# Nanobody variants against a Rhizobium BON domain-containing protein

The target was a BON domain-containing protein from Rhizobium.

Target sequence: MKFGPDNYNHEERCSQGHSSASTIATIEAALSADPEIDSSAIEIRMLGPVVLLEGFITKAVDRDKAISLAAMIVGWENVHDRMLSRFPTQ

Starting nanobody, numbered sequentially like the target: QVQLQESGGGLVQAGGSLRLSCAVSGIIFSKLHFYWYRQAPGKQRELVAIIESNDKTAYADSAKGRFTISRDNTKNTVYLQMDNLKPEDTAVYYCNAAKGDDTYWGQGTQVTVSS

Co-folded model of the target and the binder:
């Protein structure tokens, strides 16, 4: 068993052959790395190749950013936005 | 007004089959994704199956090979065919759709699988 850096230039949408836990962790890491997104109430679930973004967002811009980050990993057609808004009103 | 109404639940022996229906009104059916969830007593609601507006489907591991989600755009109805039922499938089954910040749930239909 050997360690080595994987090719970071390999951009591939793997809809097969990867674990759901690995995909979820990658999306969670991407969300946590963006300081402009409040991702603390966003939950990620998968069913087959589909990623569901659930839970709550506190700013309108966070919705599009979260969708875009997930889509970079699994493809736009595999992201289902199910997040609810929890904005201060008035 | 958007309504989702499930039917087709009941009592069935293990190994049996049921077909659930979800009649949808008050929203453009053909543009939505639909979801079947289930909730057993004392457990969190879990996602069982997805059908996308383009008819692609996805299933939970516990449902693969036994459950089939489908839709009929002419009847505005989503179906869940459940075969080879097990006692572990006992739950209230909910039809669900979402659009933007709105989410729509049916009242649920009870499925009870006896051994």

All structures and changes in binding described here were computed, not measured.

## His33Asn

His33, in CDR1 of the starting template, lay against target His80. Replacing it with asparagine was predicted to be tolerated, with essentially no change, and the template was kept. Asn33 still met His80, suggesting that this contact did not require a ring.

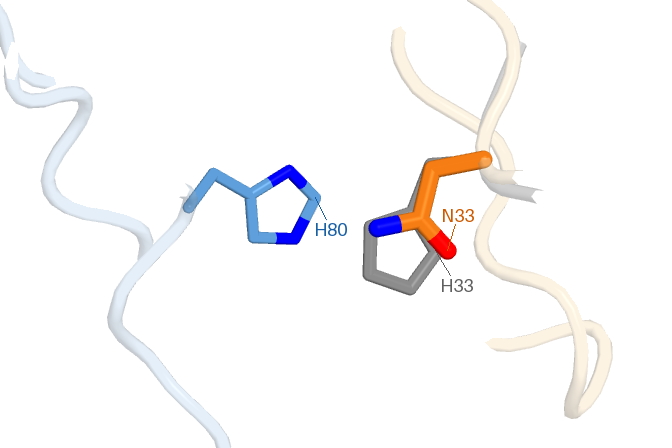
His33Asn beside target His80, with the old side chain in gray, the new one in orange and target residues in blue. Throughout, dashed lines are the polar contacts of just the one model drawn; the text counts only contacts that most of the models share.

## Tyr35Glu/Ala58Phe

Tyr35 in CDR1 rested against target Leu52, His80 and Arg82 and hydrogen-bonded to His80, while Ala58 in CDR2 touched target Leu47. The variant scored far below the template. No reliable binding arrangement emerged, and the effects of the two edits could not be separated.

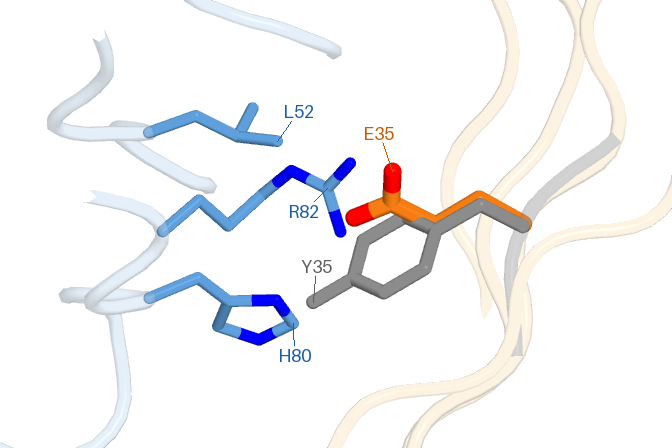
Tyr35Glu overlaid on the earlier pose, with target Leu52, His80 and Arg82.

## Tyr35Trp

Tryptophan alone replaced Tyr35, the neighbor of target Leu52, His80 and Arg82. This was predicted to impair binding severely. The complex could not be modelled with confidence, perhaps because the indole was too large and lacked tyrosine's hydroxyl.

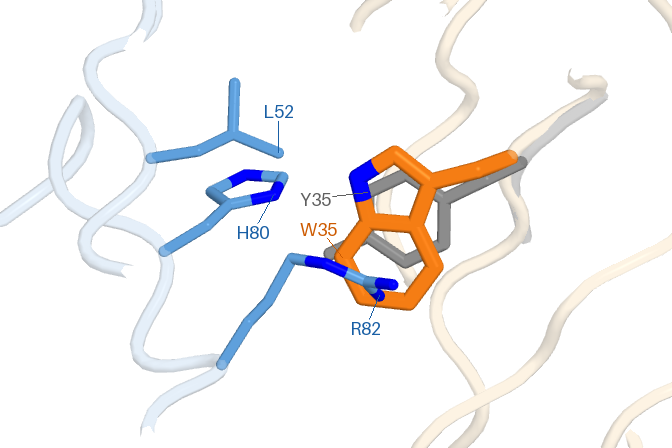
Tyr35Trp overlaid on the earlier pose, with target Leu52, His80 and Arg82.

## Ala58Phe/Asn96Tyr

Aromatic residues replaced Ala58, beside target Leu47, and CDR3 Asn96, which hydrogen-bonded to target Arg82. The calculation strongly disfavored the pair. It found no dependable pose; either ring could have crowded the interface.

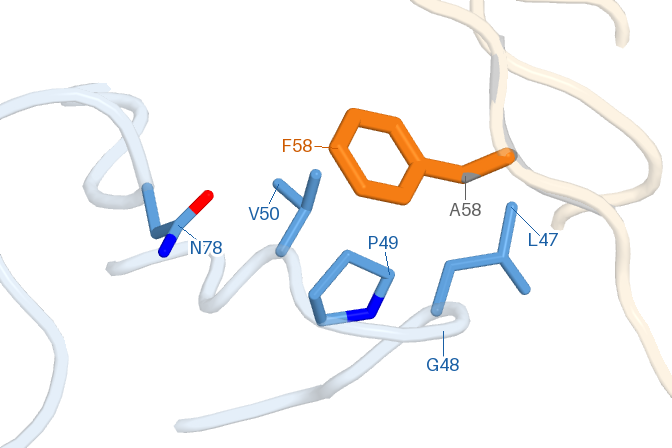
Ala58Phe overlaid on the earlier pose, with target Leu47, Val50 and Asn78.

## Thr103Ile

Thr103 in CDR3 had no consistent contact with the target. Isoleucine here was predicted to improve binding, and the variant became the template. The pose shifted and Ile103 settled against target Leu84, which probably suited a fully nonpolar partner better than threonine.

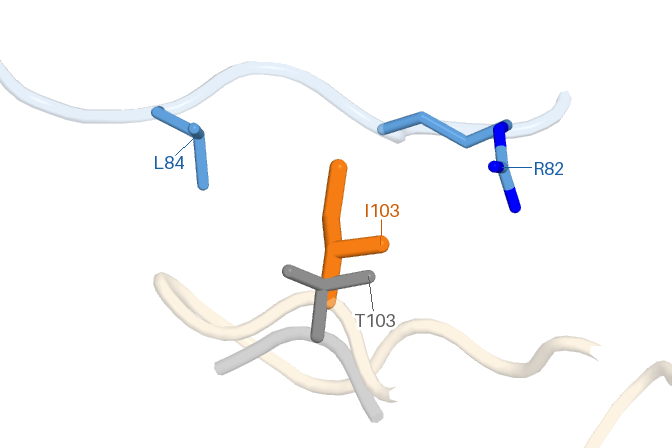
Thr103Ile with target Arg82 and Leu84.

## His33Trp

His33, against target His80, was enlarged to tryptophan. The resulting design scored far below the template. Its placement was uncertain, and since asparagine had been tolerated, excess bulk was the likely cause.

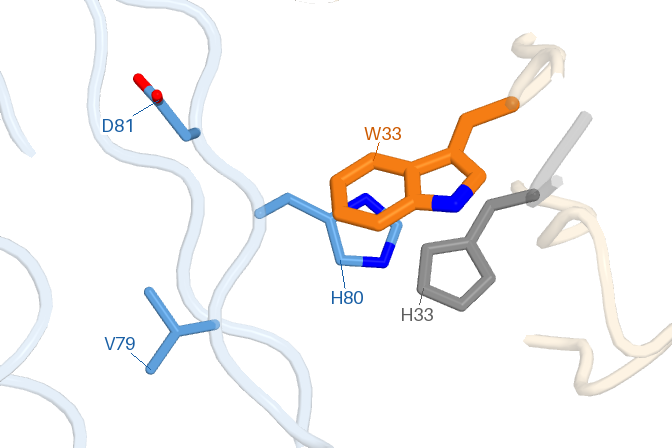
His33Trp with target Val79, His80 and Asp81.

## Asp101Ser

Asp101 in CDR3 formed a salt bridge with target Arg63, hydrogen-bonded to Ser85, including its backbone, and lay against Leu84 and Ser85. Serine in its place was predicted to be highly damaging. No credible complex was obtained, presumably because a short, neutral side chain could not reproduce this polar network.

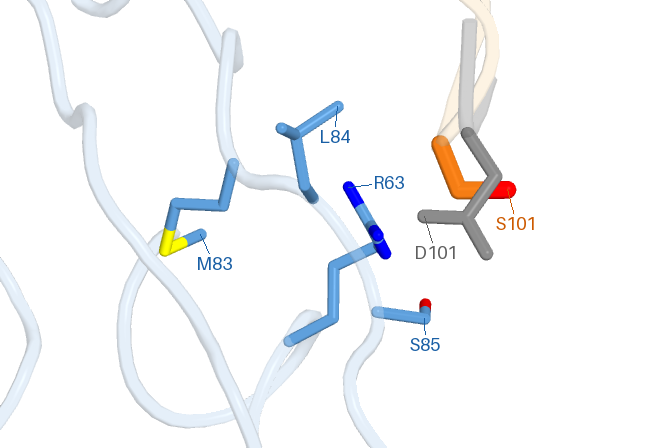
Asp101Ser with target Arg63, Leu84 and Ser85.

## Tyr35Asp/Asp102Gly

These edits removed the Tyr35 ring from target Leu52, His80 and Arg82, and the side chain of CDR3 Asp102, which only grazed target Leu84. Together they were strongly disfavored by the calculation. The pose was unresolved, and this variant alone could not show which edit was responsible.

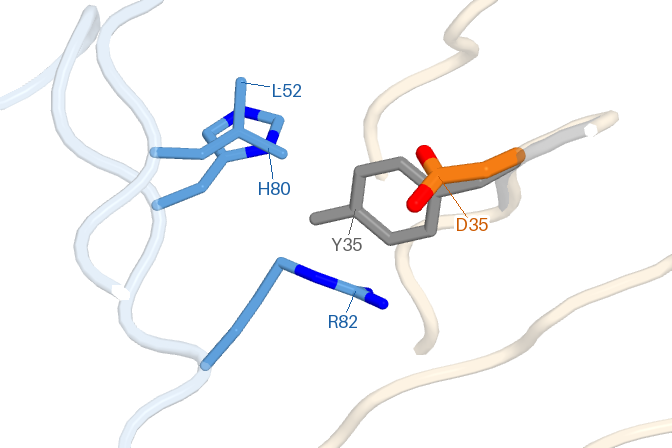
Tyr35Asp overlaid on the earlier pose, with target Leu52, His80 and Arg82.

## Tyr35Asp

Aspartate again replaced Tyr35 at target Leu52, His80 and Arg82, now with Asp102 intact. The variant scored far below the template. It too lacked a reliable pose, so this edit could account for the preceding result. A short carboxylate probably could not replace the ring's packing, even near a positively charged arginine.

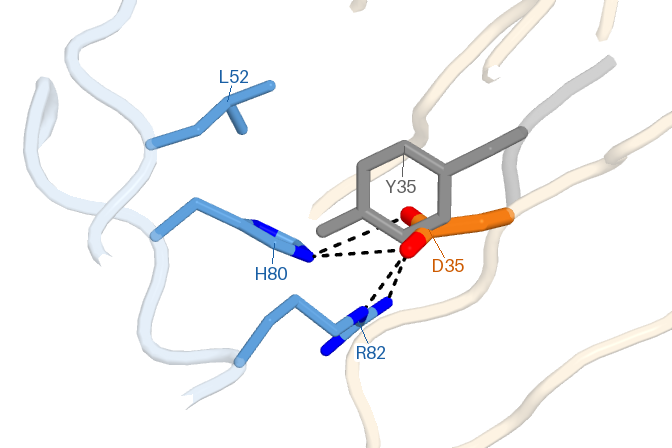
Tyr35Asp with target Leu52, His80 and Arg82.

## Tyr59Phe

Tyr59 in CDR2 made marginal contact with target Leu47 and Gly48. Removing its hydroxyl was predicted to be advantageous, and the edit was carried forward. Phe59 only brushed target Leu47, so the contacts did not explain the gain.

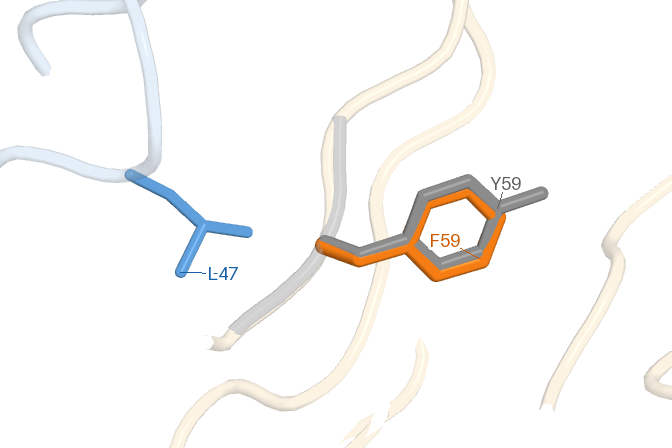
Tyr59Phe near target Leu47, with the old binder overlaid on the new pose.

## Asn96Tyr

Asn96, hydrogen-bonded to target Arg82, was changed to tyrosine without an accompanying edit. A large impairment of binding was predicted. No trustworthy pose was found, suggesting that the ring did not fit where the compact amide had. Ala58Phe therefore need not have caused the earlier loss with Ala58Phe/Asn96Tyr.

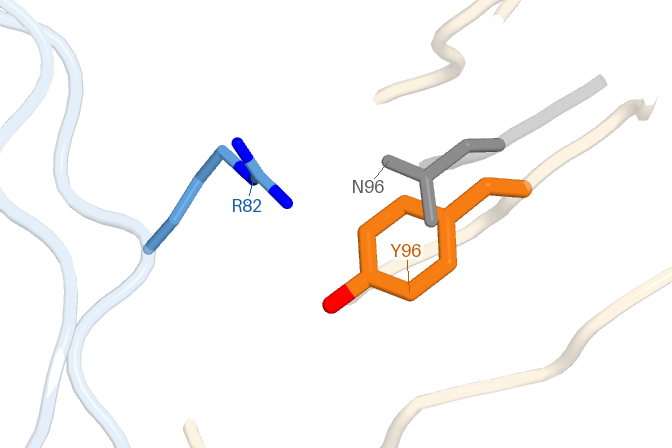
Asn96Tyr with target Arg82.

## Ile103Phe

Phenylalanine replaced Ile103, which rested on target Leu84. The calculation strongly disfavored this edit. Phe103 contacted both Arg82 and Leu84, but elsewhere binder Lys56 lost its hydrogen bond to target Asn78. Accommodating the larger ring may have disturbed the wider interface.

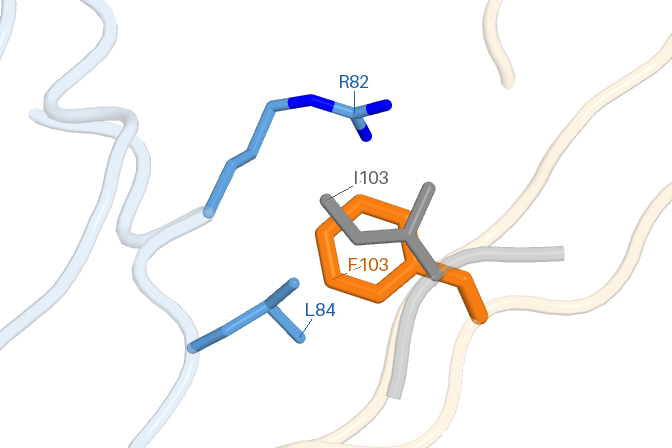
Ile103Phe with target Arg82 and Leu84.

## Gly100Leu

Gly100 in CDR3 lay at the fringe of target Arg63 and Met83. The leucine variant scored above the template and replaced it. Leu100 leaned against Arg63, whose aliphatic stem can support nonpolar packing. This apparently outweighed the loss of contact between binder Asp101 and target Leu84.

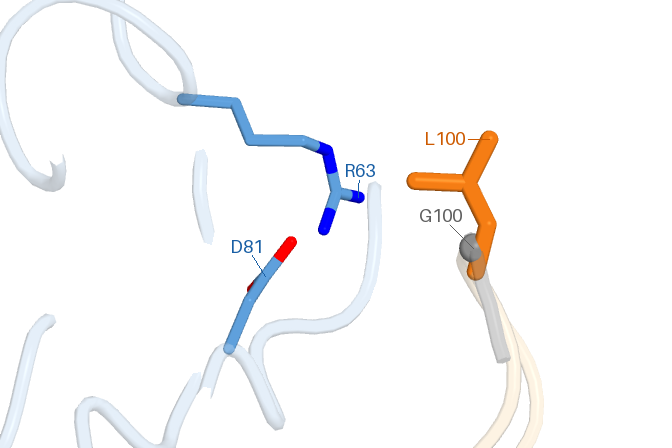
Gly100Leu with target Arg63 and Asp81.

## Lys56Leu

Lys56 in CDR2 hydrogen-bonded to target Asn78. Substituting leucine was predicted to impair binding. Leu56 made no persistent target contact, consistent with a need for a long hydrogen-bond donor here.

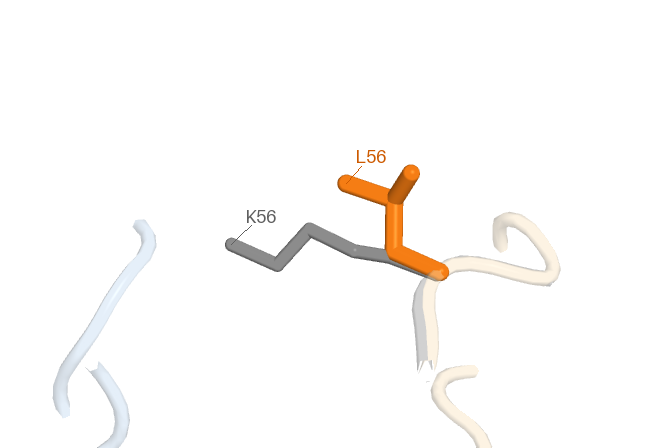
Lys56Leu, with the old binder overlaid on the new pose and no target residue close enough to draw.

## Asp101Glu

Asp101, the partner of target Arg63 and Ser85, was lengthened to glutamate. This was predicted to be very damaging. Glu101 kept the salt bridge and hydrogen bonds but no longer nestled against Ser85. The contacts explained little of so large a loss, although the extra methylene may have strained the geometry.

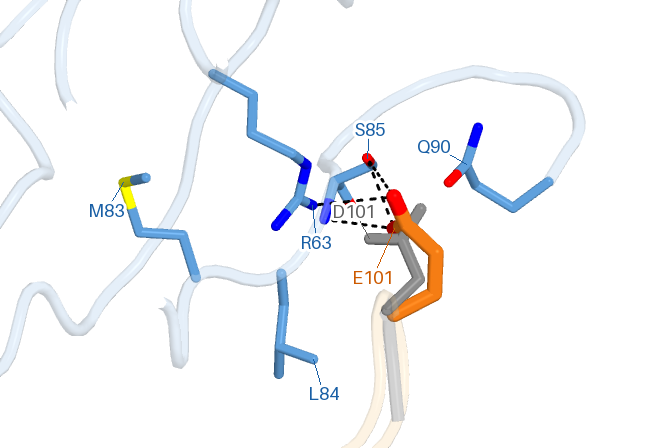
Asp101Glu with target Arg63, Leu84, Ser85 and Gln90.

## Tyr35His

Histidine offered a smaller polar ring in place of Tyr35, against target Leu52, His80 and Arg82. It scored far below the template. The binder could not be placed reliably, suggesting that aromatic character was insufficient without tyrosine's reach and shape.

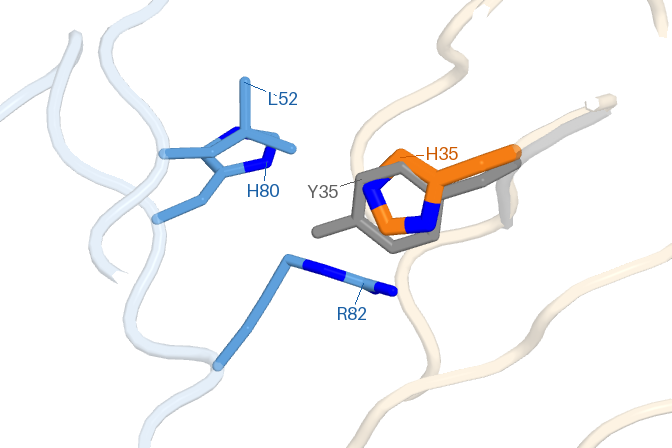
Tyr35His overlaid on the earlier pose, with target Leu52, His80 and Arg82.

## Tyr35Asn

A small neutral amide replaced Tyr35 and its ring at target Leu52, His80 and Arg82. The edit was heavily disfavored by the calculation. The nanobody adopted a different pose, with Asn35 touching target Val50 and hydrogen-bonding to the backbone of target Leu47. Tyrosine thus appeared important for holding the original orientation.

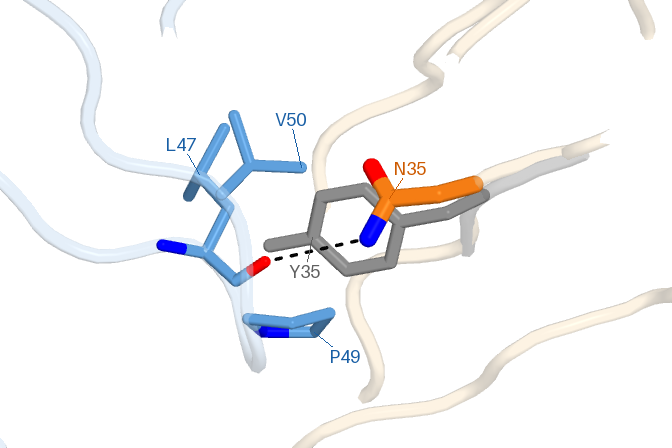
Tyr35Asn near target Leu47, Pro49 and Val50, with the old binder overlaid on the new pose.

## Lys56Arg/Ala58Ile

Two CDR2 residues were enlarged: Lys56, hydrogen-bonded to target Asn78, and Ala58, against target Leu47. The pair was predicted to improve binding and was adopted. Arg56 kept the Asn78 bond and added one to the backbone of target Glu77, while Ile58 reached target Val50 as well as Leu47. Either the guanidinium's bonding or the broader nonpolar contact could have helped; neither edit was tested alone.

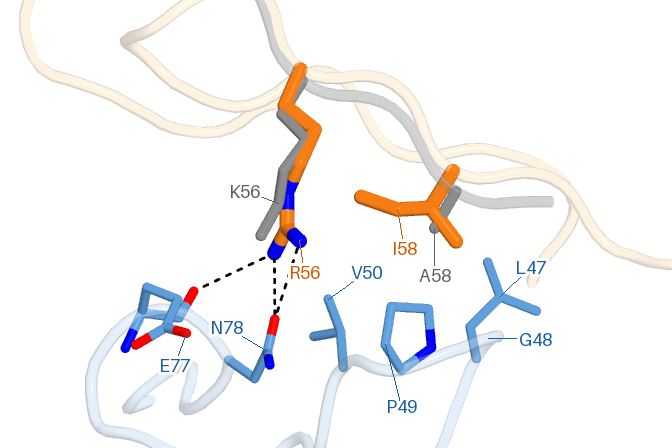
Lys56Arg/Ala58Ile with target Leu47, Val50, Glu77 and Asn78.

## Final design and target preferences

The best design carried Lys56Arg/Ala58Ile/Tyr59Phe/Gly100Leu/Thr103Ile. It scored far above the starting nanobody, and its interface was predicted with confidence.

Final sequence: QVQLQESGGGLVQAGGSLRLSCAVSGIIFSKLHFYWYRQAPGKQRELVAIIESNDRTIFADSAKGRFTISRDNTKNTVYLQMDNLKPEDTAVYYCNAAKLDDIYWGQGTQVTVSS

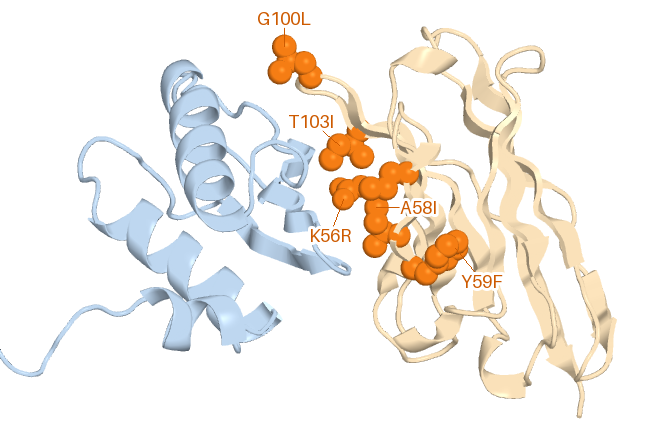
The final complex, with the target in pale blue, the binder in pale orange and side chains that differ from the start as orange spheres.

The predictions favored preserving a closely fitted core: binder Tyr35 against target Leu52, His80 and Arg82, a compact Asn96 bonded to Arg82, and Asp101 engaging Arg63 and Ser85. Binder position 33 accepted histidine or asparagine beside His80. Binder Tyr37 (bonded to Arg82), Glu52 (bonded to His80), and Leu47 and Ile50 (on the target's nonpolar strand residues) also lined the interface but were never varied.

Around this core, the calculation favored aliphatic side chains on the binder: Ile103 at target Leu84 and Arg82, and Leu100 at Arg63. It also favored Ile58 at target Leu47 and Val50 together with a long donor, Arg56, at Glu77 and Asn78. Phe59 was preferred for no evident reason.

The predictions argued against every tested replacement of Tyr35, larger aromatic rings at binder positions 33, 96 and 103, leucine at 56, and either removing or lengthening the acidic side chain at 101.